# Editing a minibinder against a Paramecium tetratricopeptide repeat protein

A tryptophan on a helix near the target's N-terminus offered the largest ring in an extended, mostly helical binding site. The target was a tetratricopeptide repeat protein from Paramecium, and its partner was a helical minibinder of 75 residues.

Target sequence: MIGKYNDAIIWADKALTRNSKHVNLLYSKADSLKMLGNYNDAIMWADKALMIDQKHVNSLFTKGDSLRMLRQYHEALKLLEQALNFDPNNVFSLYTKGACLQQLSNYSEAIVYYNKAILINPNFQLSKYQKTECEKQLNKKWWWQK

Starting binder sequence: MEFDERLDALIREAANDPGAAAQLEYRLYVRIYVLAEAIRDLDDDDEEDREILEQALEAYERAMERFQRLQREAQ

A model of the two together, with the target as the first chain:
């Protein structure tokens, strides 16, 4: 049985037949595809939104997060840095930049961005969880350097 | 409804796994934010689209509230 996540895609498509250039509907479709694991399709739809509004923060975030899931961390960081230039307090871009840095083993820098995300939303459990994982990795490095 | 059943399954999967719980909360958080922004940017003549988006937003907001309640009860 197809879940309500698929219903959200179907229903965003219905809205887009009426307003195909609406940036937030294009972005909403991109986000739904990302949630389903269709990262290449998510990038395509985020790019459609960015063609209308090149400064749309959540489309930059969605593209960057999709690139991260495809393990293209440096490309993801470029998009996330653009998103943060337009909105330095975008909690999802901060978290996702931290996640890219963590995957590149830049644990100290990842913690900086996780802390920024936690400052904006103190209940952001995923950032707290991943910050702790980075701290564990740094503790192993310090032990070895003694 | 099938949404509620799928969400209940995801919440039960997350009950004893802090990483899975954090991932589910993140997914709900992003969806709520995205839907709220889409509704905010609708034109006045998009009434049918507004009703559809608002129903989806309410469903995800109820899912988040249920998830947070069950996380507190699991402590």
């Amino acid at each position: 049985m197809i879940g309500k996540y698929n219903d959200a895609i179907i229903w965003a498509d219905k809205a887009l037949t009426r307003n195909s250039k609406h940036v937030n509907l294009l972005y909403s479709k991109a986000d739904s595809l990302k949630m389903l694991g269709n990262y290449n399709d998510a990038i395509m739809w985020a790019d459609k939104a960015l063609m209308i509004d090149q400064k749309h923060v959540n489309s930059l975030f969605t593209k960057g997060d999709s690139l991260r899931m495809l393990r293209q961390y440096h490309e993801a960081l470029k998009l996330l840095e653009q998103a943060l230039n337009f909105d330095p307090n975008n909690v999802f871009s901060l978290y996702t930049k931290g996640a890219c840095l963590q995957q590149l083993s830049n644990y100290s820098e990842a913690i900086v961005y996780y802390n920024k995300a936690i400052l904006i939303n103190p209940n952001f459990q995923l950032s707290k969880y991943q910050k702790t994982e980075c701290e564990k990795q740094l503790n192993k490095k310090w032990w070895w350097q003694k | 409804m099938e949404f509620d059943e799928r969400l209940d399954a995801l919440i039960r999967e997350a009950a004893n796994d802090p990483g899975a719980a954090a991932q589910l909360e993140y997914r709900l958080y992003v969806r709520i934010y995205v839907l709220a922004e889409a509704i905010r940017d609708l034109d006045d003549d998009d009434e049918e689209d507004r009703e559809i988006l608002e129903q989806a937003l309410e469903a995800y907001e109820r899912a988040m509230e249920r998830f947070q309640r069950l996380q507190r009860e699991a402590q």

All structures and binding effects described here were predicted by computation, not measured. Each design was made from, and compared with, the best sequence so far, called the parent sequence. Edited residues always belong to the binder.

## Glu25Asp and Leu53Glu

The first design shortened Glu25, which lay against target Gln125, and put a charge in place of Leu53, which rested on target Trp11. With Glu25Asp and Leu53Glu, the binder was expected to bind far less tightly, and both edits were dropped.

No reliable bound arrangement emerged. A carboxylate is a poor substitute for leucine against a tryptophan ring, which may explain the loss, although the edits were not separated.

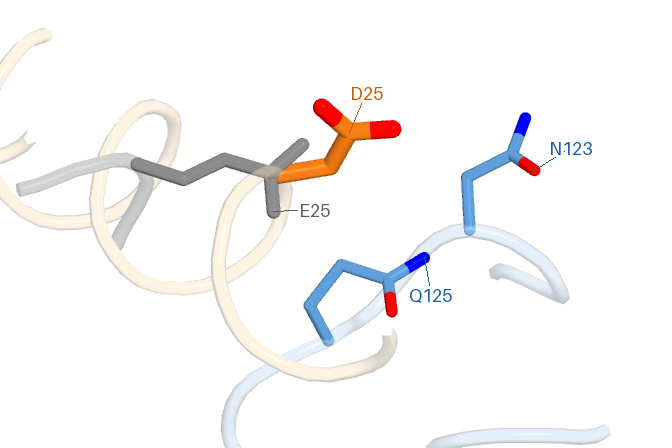
Glu25Asp is overlaid on the parent's pose near target Asn123 and Gln125, with the old side chain gray, the new one orange and target residues blue. Here and below, any dashes link polar atoms that lie close in one sampled model; only those that persist from model to model count as bonds in the text.

## Leu35Glu and Leu42Arg

Leu35 had no lasting contact with the target, and Leu42, in a loop, only grazed target His22. For binding, Leu35Glu with Leu42Arg was predicted to be severely detrimental, and the pair was discarded.

The binder could not be placed with confidence. The old contacts did not explain this; the leucines may have supported the binder's own fold.

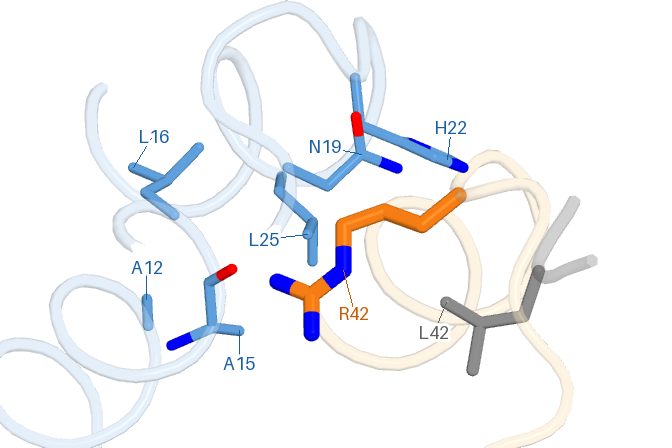
Leu42Arg is overlaid on the parent's pose near target Ala15, Leu16, His22 and Leu25.

## Glu37Gln

Glu37, on the binder's second helix, hydrogen-bonded to target Asn58 and made a backbone hydrogen bond with target Asn24. Relative to the parent sequence, Glu37Gln made the modelled interaction neither appreciably stronger nor weaker, and it was not kept.

Glutamine only brushed target Asn24, Tyr27 and Asn58, suggesting that the original bonds brought little net benefit.

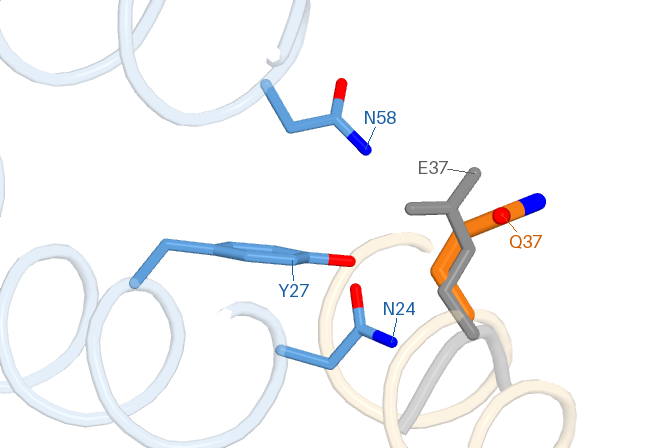
Glu37Gln is shown with target Asn24, Tyr27 and Asn58.

## Val30Tyr and Ile52Tyr

Tyrosines replaced Val30, which touched target Phe92, and Ile52, which met target Trp11 from the third helix. The binder bearing both was predicted to engage the target more tightly, and it became the parent sequence.

Tyr30 lay against target Asp31, Phe61 and Phe92 and hydrogen-bonded to target Tyr27 and Asp31. Tyr52 kept the tryptophan contact and bonded to the backbone of target Ala8. Tyrosine combines a broad ring with a polar tip, which probably suited these mixed surfaces, though this design could not divide the credit.

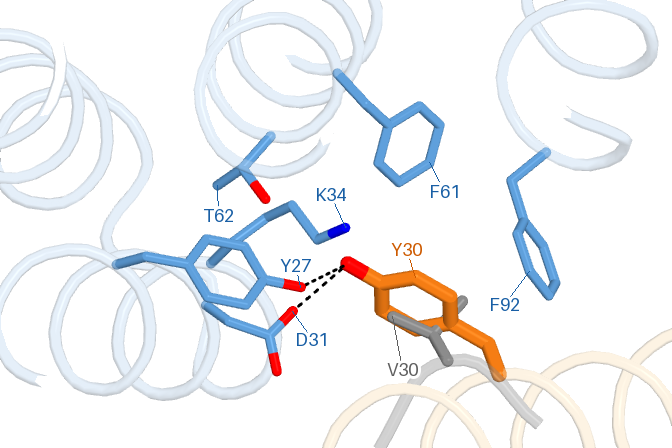
Val30Tyr is shown among target Tyr27, Asp31, Lys34, Phe61 and Phe92.

## Tyr29Gln and Asp41Ser

Tyr29 rested on target Val91 and Phe92 and hydrogen-bonded to target Asn121, while Asp41 bonded to target Asn24. Following Tyr29Gln and Asp41Ser, the binder was expected to bind less tightly, so the parent sequence stood.

Gln29 made no consistent contact, Ser41 touched target Asn24 without a hydrogen bond, and binder Tyr30 lost its bond to target Asp31. These losses, with little to offset them, may have added up.

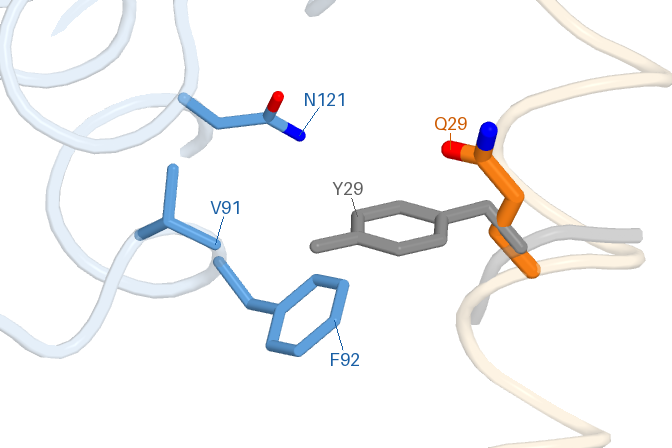
Tyr29Gln is shown beside target Val91, Phe92 and Asn121.

## Tyr29Gln and Ala38Ile

Tyr29Gln again removed the ring that met target Val91, Phe92 and Asn121, now alongside Ala38Ile, at a position without steady target contact. With these edits, the binder was expected to bind more tightly, and both were carried forward.

Gln29 only skimmed the target, but Ile38 reached target Ser28. The larger hydrophobic side chain plausibly filled a gap, although it was never tested alone.

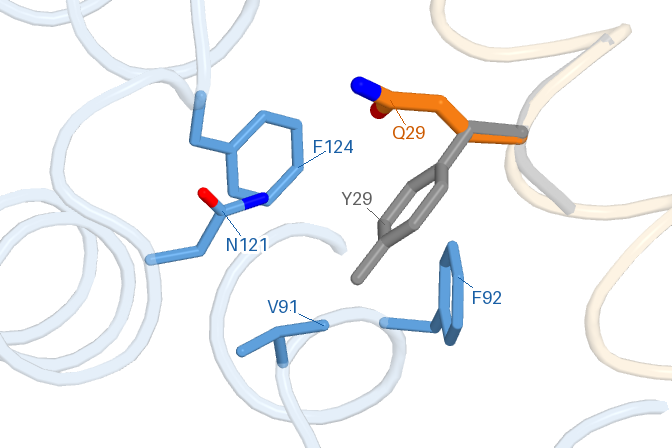
Tyr29Gln is shown with target Val91, Phe92, Asn121 and Phe124.

## Pro18Glu

Pro18, early in the second helix, made glancing contact with target Tyr129. For binding, Pro18Glu was computed to be roughly neutral, and proline stayed.

Glutamate settled against that tyrosine, but a flexible, charged side chain at the edge of a site probably gains little from such contact.

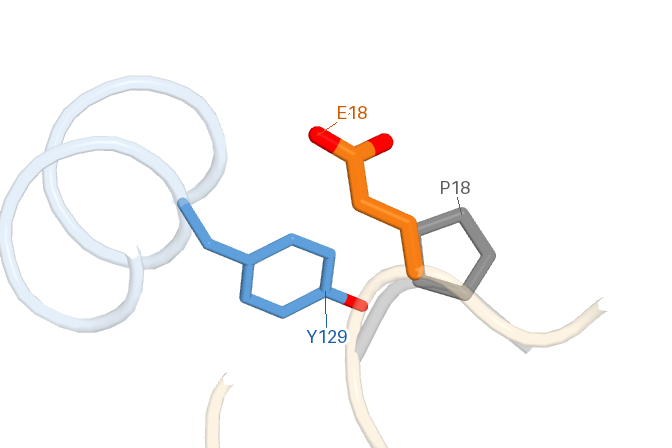
Pro18Glu is shown next to target Tyr129.

## Tyr30Val

This edit restored valine where Tyr30 hydrogen-bonded to target Tyr27, Asp31 and Lys34 and also pressed against target Met35, Phe61 and Phe92. Relative to the parent sequence, Tyr30Val made the predicted interaction far weaker, and tyrosine was retained.

Valine reached only target Phe92, and binder Tyr52 lost its bond to target Ala8. This single edit isolated the value of Tyr30, which likely came from both its reach and its hydroxyl.

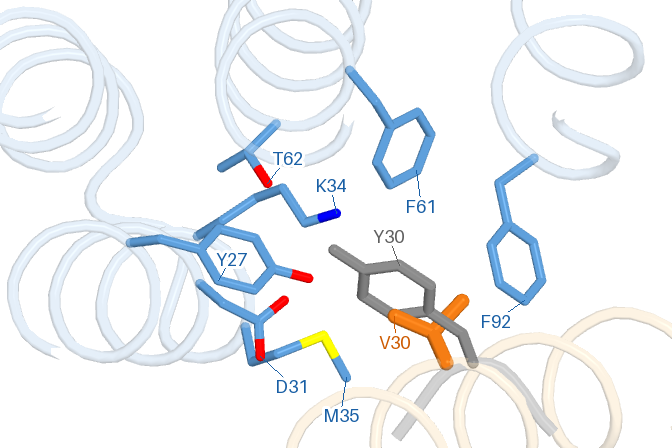
Tyr30Val is shown among target Tyr27, Asp31, Lys34, Met35, Phe61 and Phe92.

## Glu37Ser

By now Glu37 only grazed target Asn58. The binder bearing Glu37Ser was predicted to engage the target more tightly than the parent sequence did, and the edit was adopted.

Serine touched the same asparagine just as lightly, and binder Tyr30 lost its bond to target Tyr27, so the contacts did not explain the gain. Since glutamine had been neutral earlier, small size may have mattered more than loss of charge.

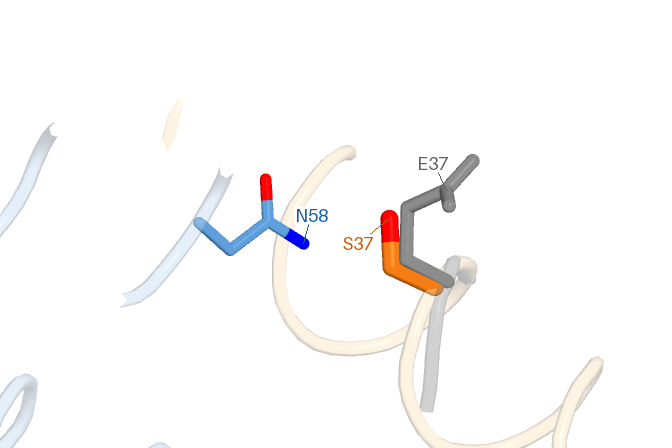
Glu37Ser is shown beside target Asn58.

## Asp41Ser

Asp41, hydrogen-bonded to target Asn24, was next edited alone. Following Asp41Ser, the binder was expected to bind about as tightly as the parent sequence, which kept its aspartate.

Serine lay against the asparagine without bonding to it. That bond seemed dispensable here, perhaps because water could satisfy the same groups.

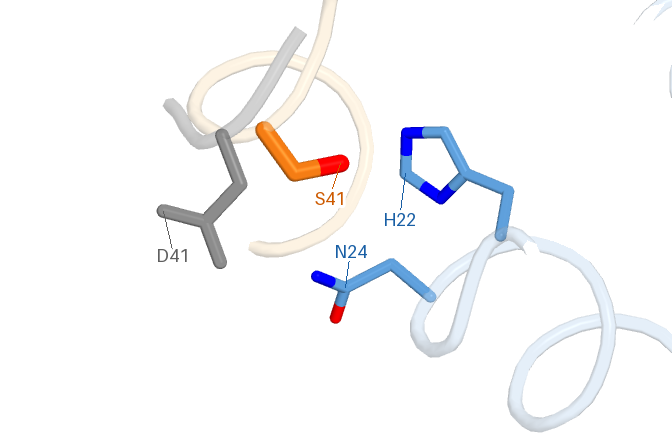
Asp41Ser is shown with target His22 and Asn24.

## Tyr26Arg and Leu53Asp

Tyr26 nestled among target Phe92, Tyr95, Phe124 and Leu126, while Leu53 leaned on target Trp11. With Tyr26Arg and Leu53Asp, the binder was expected to bind far less tightly, and neither edit was kept.

No trustworthy complex was obtained. Charges facing both hydrophobic patches were the likely cause, since burying a charge means stripping away its water, but either edit could have dominated.

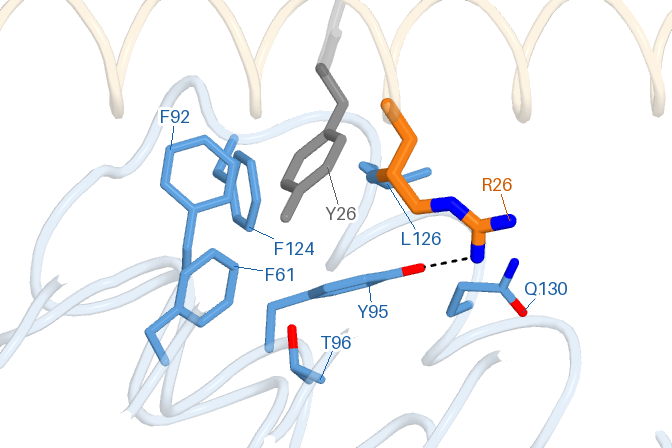
Tyr26Arg is shown with target Phe92, Tyr95, Phe124 and Leu126.

## Arg6Glu and Leu10Met

Neither Arg6 nor Leu10, on the first helix, touched the target consistently. For binding, Arg6Glu with Leu10Met was predicted to be beneficial, and this design became the parent sequence.

Glu6 hydrogen-bonded to the backbone of target Met1 and Ile2, and both new side chains lay against that methionine. A carboxylate suits exposed backbone NH groups, and methionine adapts to nonpolar neighbors, so together they may have secured the target's N-terminus.

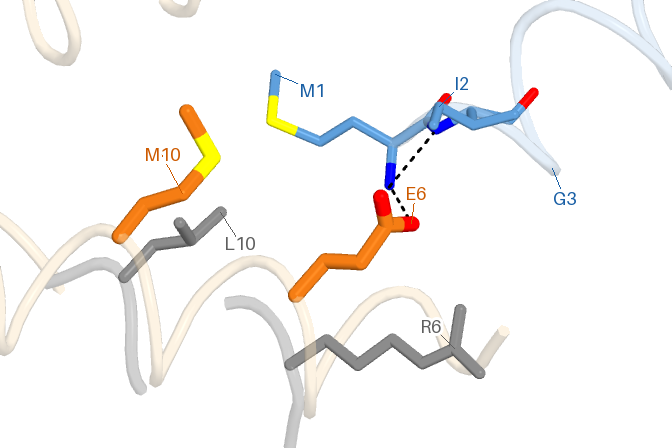
Arg6Glu and Leu10Met are shown with target Met1, Ile2 and Gly3.

## Glu2Thr and Arg31Gln

Glu2 had no regular target partner, whereas binder Arg31 touched target Tyr5 and formed a salt bridge with target Asp31. Relative to the parent sequence, Glu2Thr and Arg31Gln left the computed interaction about as strong, and they were not adopted.

Thr2 found no partner either. Gln31 kept the tyrosine contact and hydrogen-bonded to the aspartate, suggesting that a neutral donor could stand in for the charge.

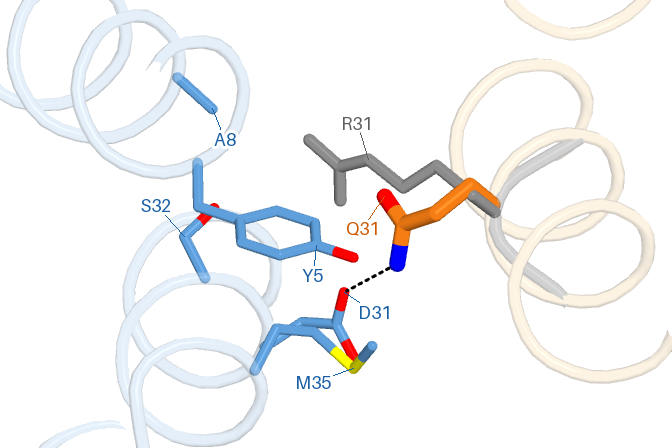
Arg31Gln is shown near target Tyr5, Asp31, Ser32 and Met35.

## Arg31Ile and Ser37Arg

Isoleucine replaced Arg31, the partner of target Tyr5 and Asp31, and arginine replaced Ser37, which brushed target Asn58. The binder bearing both was predicted to engage the target far less tightly, and it was set aside.

Ile31 still touched the tyrosine but could not bond to the aspartate, while Arg37 gained nothing. Binder Glu6 also lost part of its hold on the target's N-terminus. The missing donor, the bulk at position 37, or both may have been responsible.

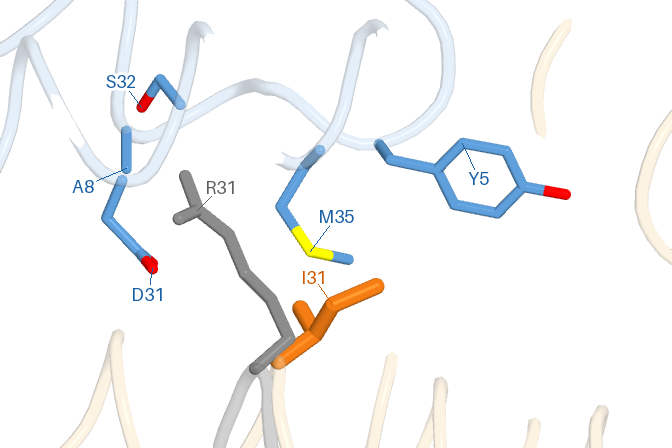
Arg31Ile is shown near target Tyr5, Ala8, Asp31 and Met35.

## Asp46Phe

Asp46 sat in a binder loop without any stable target contact. Following Asp46Phe, the binder was expected to bind about as tightly as the parent sequence, which remained unchanged.

The ring reached target Ala15, Arg18, His22 and Leu25. These contacts did not explain the flat result; the cost of ordering a loop may have cancelled their benefit.

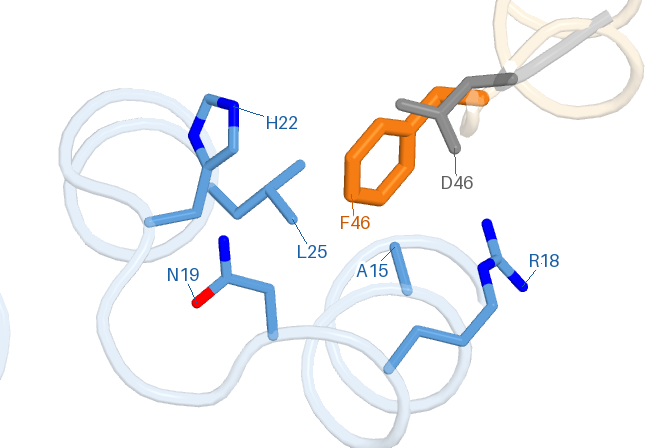
Asp46Phe is shown with target Ala15, Arg18, His22 and Leu25.

## Tyr26Ser and Tyr52Glu

Tyr26 occupied the patch formed by target Phe92, Tyr95, Phe124 and Leu126, and Tyr52 met target Trp11 and the backbone of target Ala8. With Tyr26Ser and Tyr52Glu, the binder was expected to bind much less tightly, and both were rejected.

Ser26 reached only target Leu126, and Glu52 held no steady contact. Losing aromatic surface at both ends of the interface probably accounted for the drop.

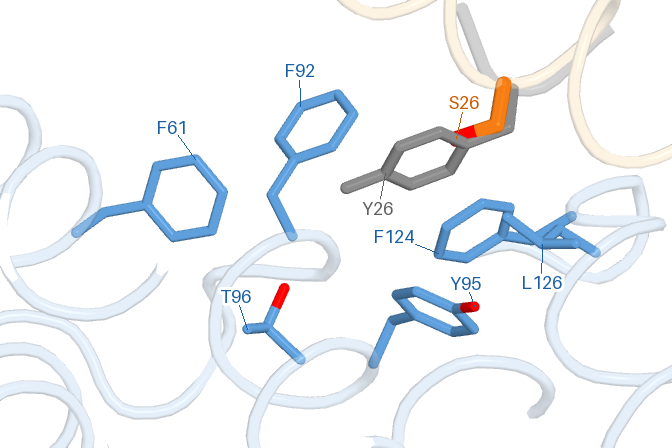
Tyr26Ser is shown among target Phe92, Tyr95, Phe124 and Leu126.

## Tyr52Gly

This edit removed the side chain that rested on target Trp11 and bonded to the backbone of target Ala8. For binding, Tyr52Gly was predicted to be detrimental, and tyrosine stayed.

Both contacts vanished, and a new salt bridge from binder Glu48 to target Arg18 apparently failed to compensate. Glycine may also have loosened the third helix.

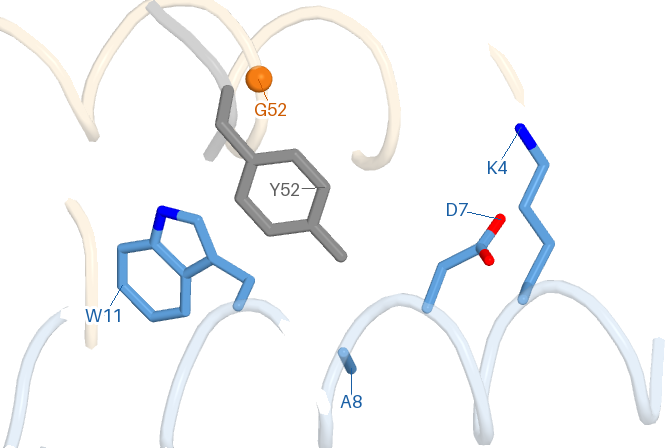
Tyr52Gly is shown with target Lys4, Asp7, Ala8 and Trp11.

## Gly19Lys and Asp46Phe

Gly19 lay just within reach of target Tyr129, and Asp46 still lacked a steady partner. The binder bearing Gly19Lys and Asp46Phe was predicted to engage the target about as tightly as the parent sequence did, so neither was taken up.

Lys19 lay against that tyrosine, and Phe46 again met target Ala15, Arg18, His22 and Leu25. Extra peripheral contact once more seemed to add little.

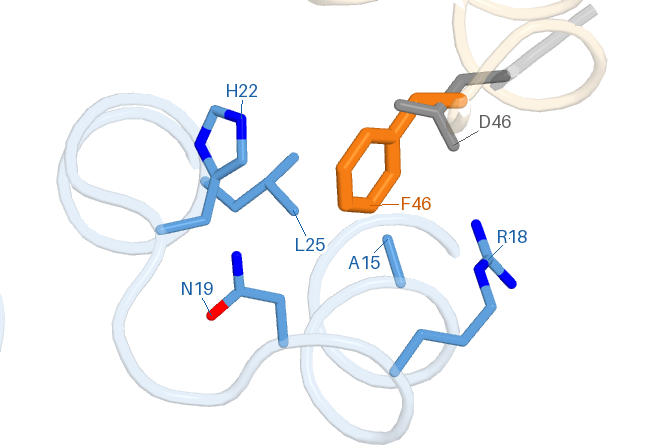
Asp46Phe is shown beside target Ala15, Arg18, Asn19, His22 and Leu25.

## Gln23Glu and Arg27Leu

Gln23 rested on target Leu126, while Arg27 skimmed target Met1, Tyr5 and Met35. Relative to the parent sequence, Gln23Glu and Arg27Leu made the modelled interaction neither clearly stronger nor weaker, and they were left out.

Glu23 loosened its contact with the leucine, whereas Leu27 settled on target Met1. A small loss and a small gain may have balanced, or neither mattered.

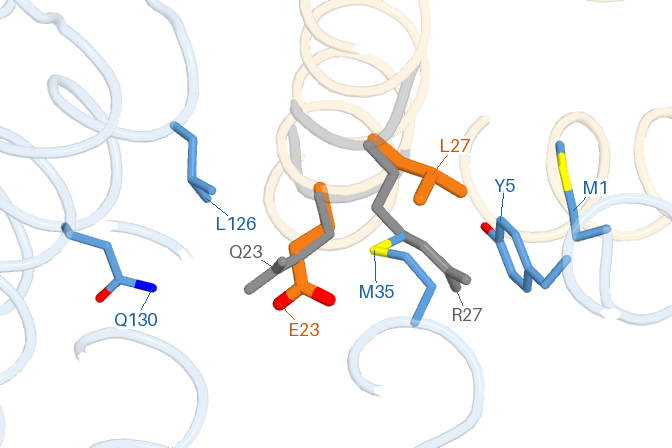
Arg27Leu and Gln23Glu are shown with target Met1, Tyr5, Met35, Leu126 and Gln130.

## The resulting binder

The best design carried Arg6Glu, Leu10Met, Tyr29Gln, Val30Tyr, Glu37Ser, Ala38Ile and Ile52Tyr. It was predicted to bind far better than the starting sequence, with a confidently modelled interface.

Final binder sequence: MEFDEELDAMIREAANDPGAAAQLEYRLQYRIYVLASIIRDLDDDDEEDREYLEQALEAYERAMERFQRLQREAQ

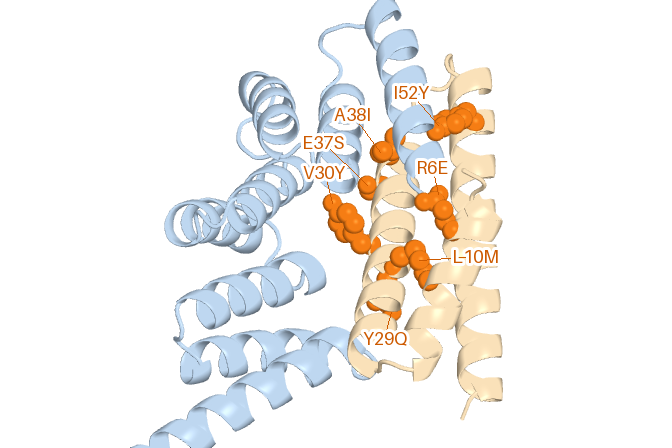
The whole final complex is shown with the target pale blue, the binder pale orange and the side chains that differ from the start as orange spheres.

## What this target wants from a binder

The predictions favored tyrosines at binder positions 30 and 52, each supported by a single edit. Tyr30 joined ring contacts on target Phe61 and Phe92 with hydrogen bonds to target Asp31 and Lys34, while Tyr52 covered target Trp11 and bonded to the nearby backbone. Paired edits also pointed to an aromatic residue at position 26, facing the patch around target Phe124, and a hydrophobic one at 53, against the tryptophan.

Around these anchors, the predictions favored a hydrogen-bond donor at binder position 31 for target Asp31 and a small serine at 37. Ile38 with Gln29 was favored as a pair, as was Glu6 with Met10 at the target's N-terminus. Added contacts from binder positions 18, 19 and 46 brought no clear predicted gain.

The designs to avoid were those that shrank the anchoring tyrosines, put charges at binder positions 26, 52 or 53, charged Leu35 and Leu42 together, or combined a nonpolar residue at 31 with arginine at 37.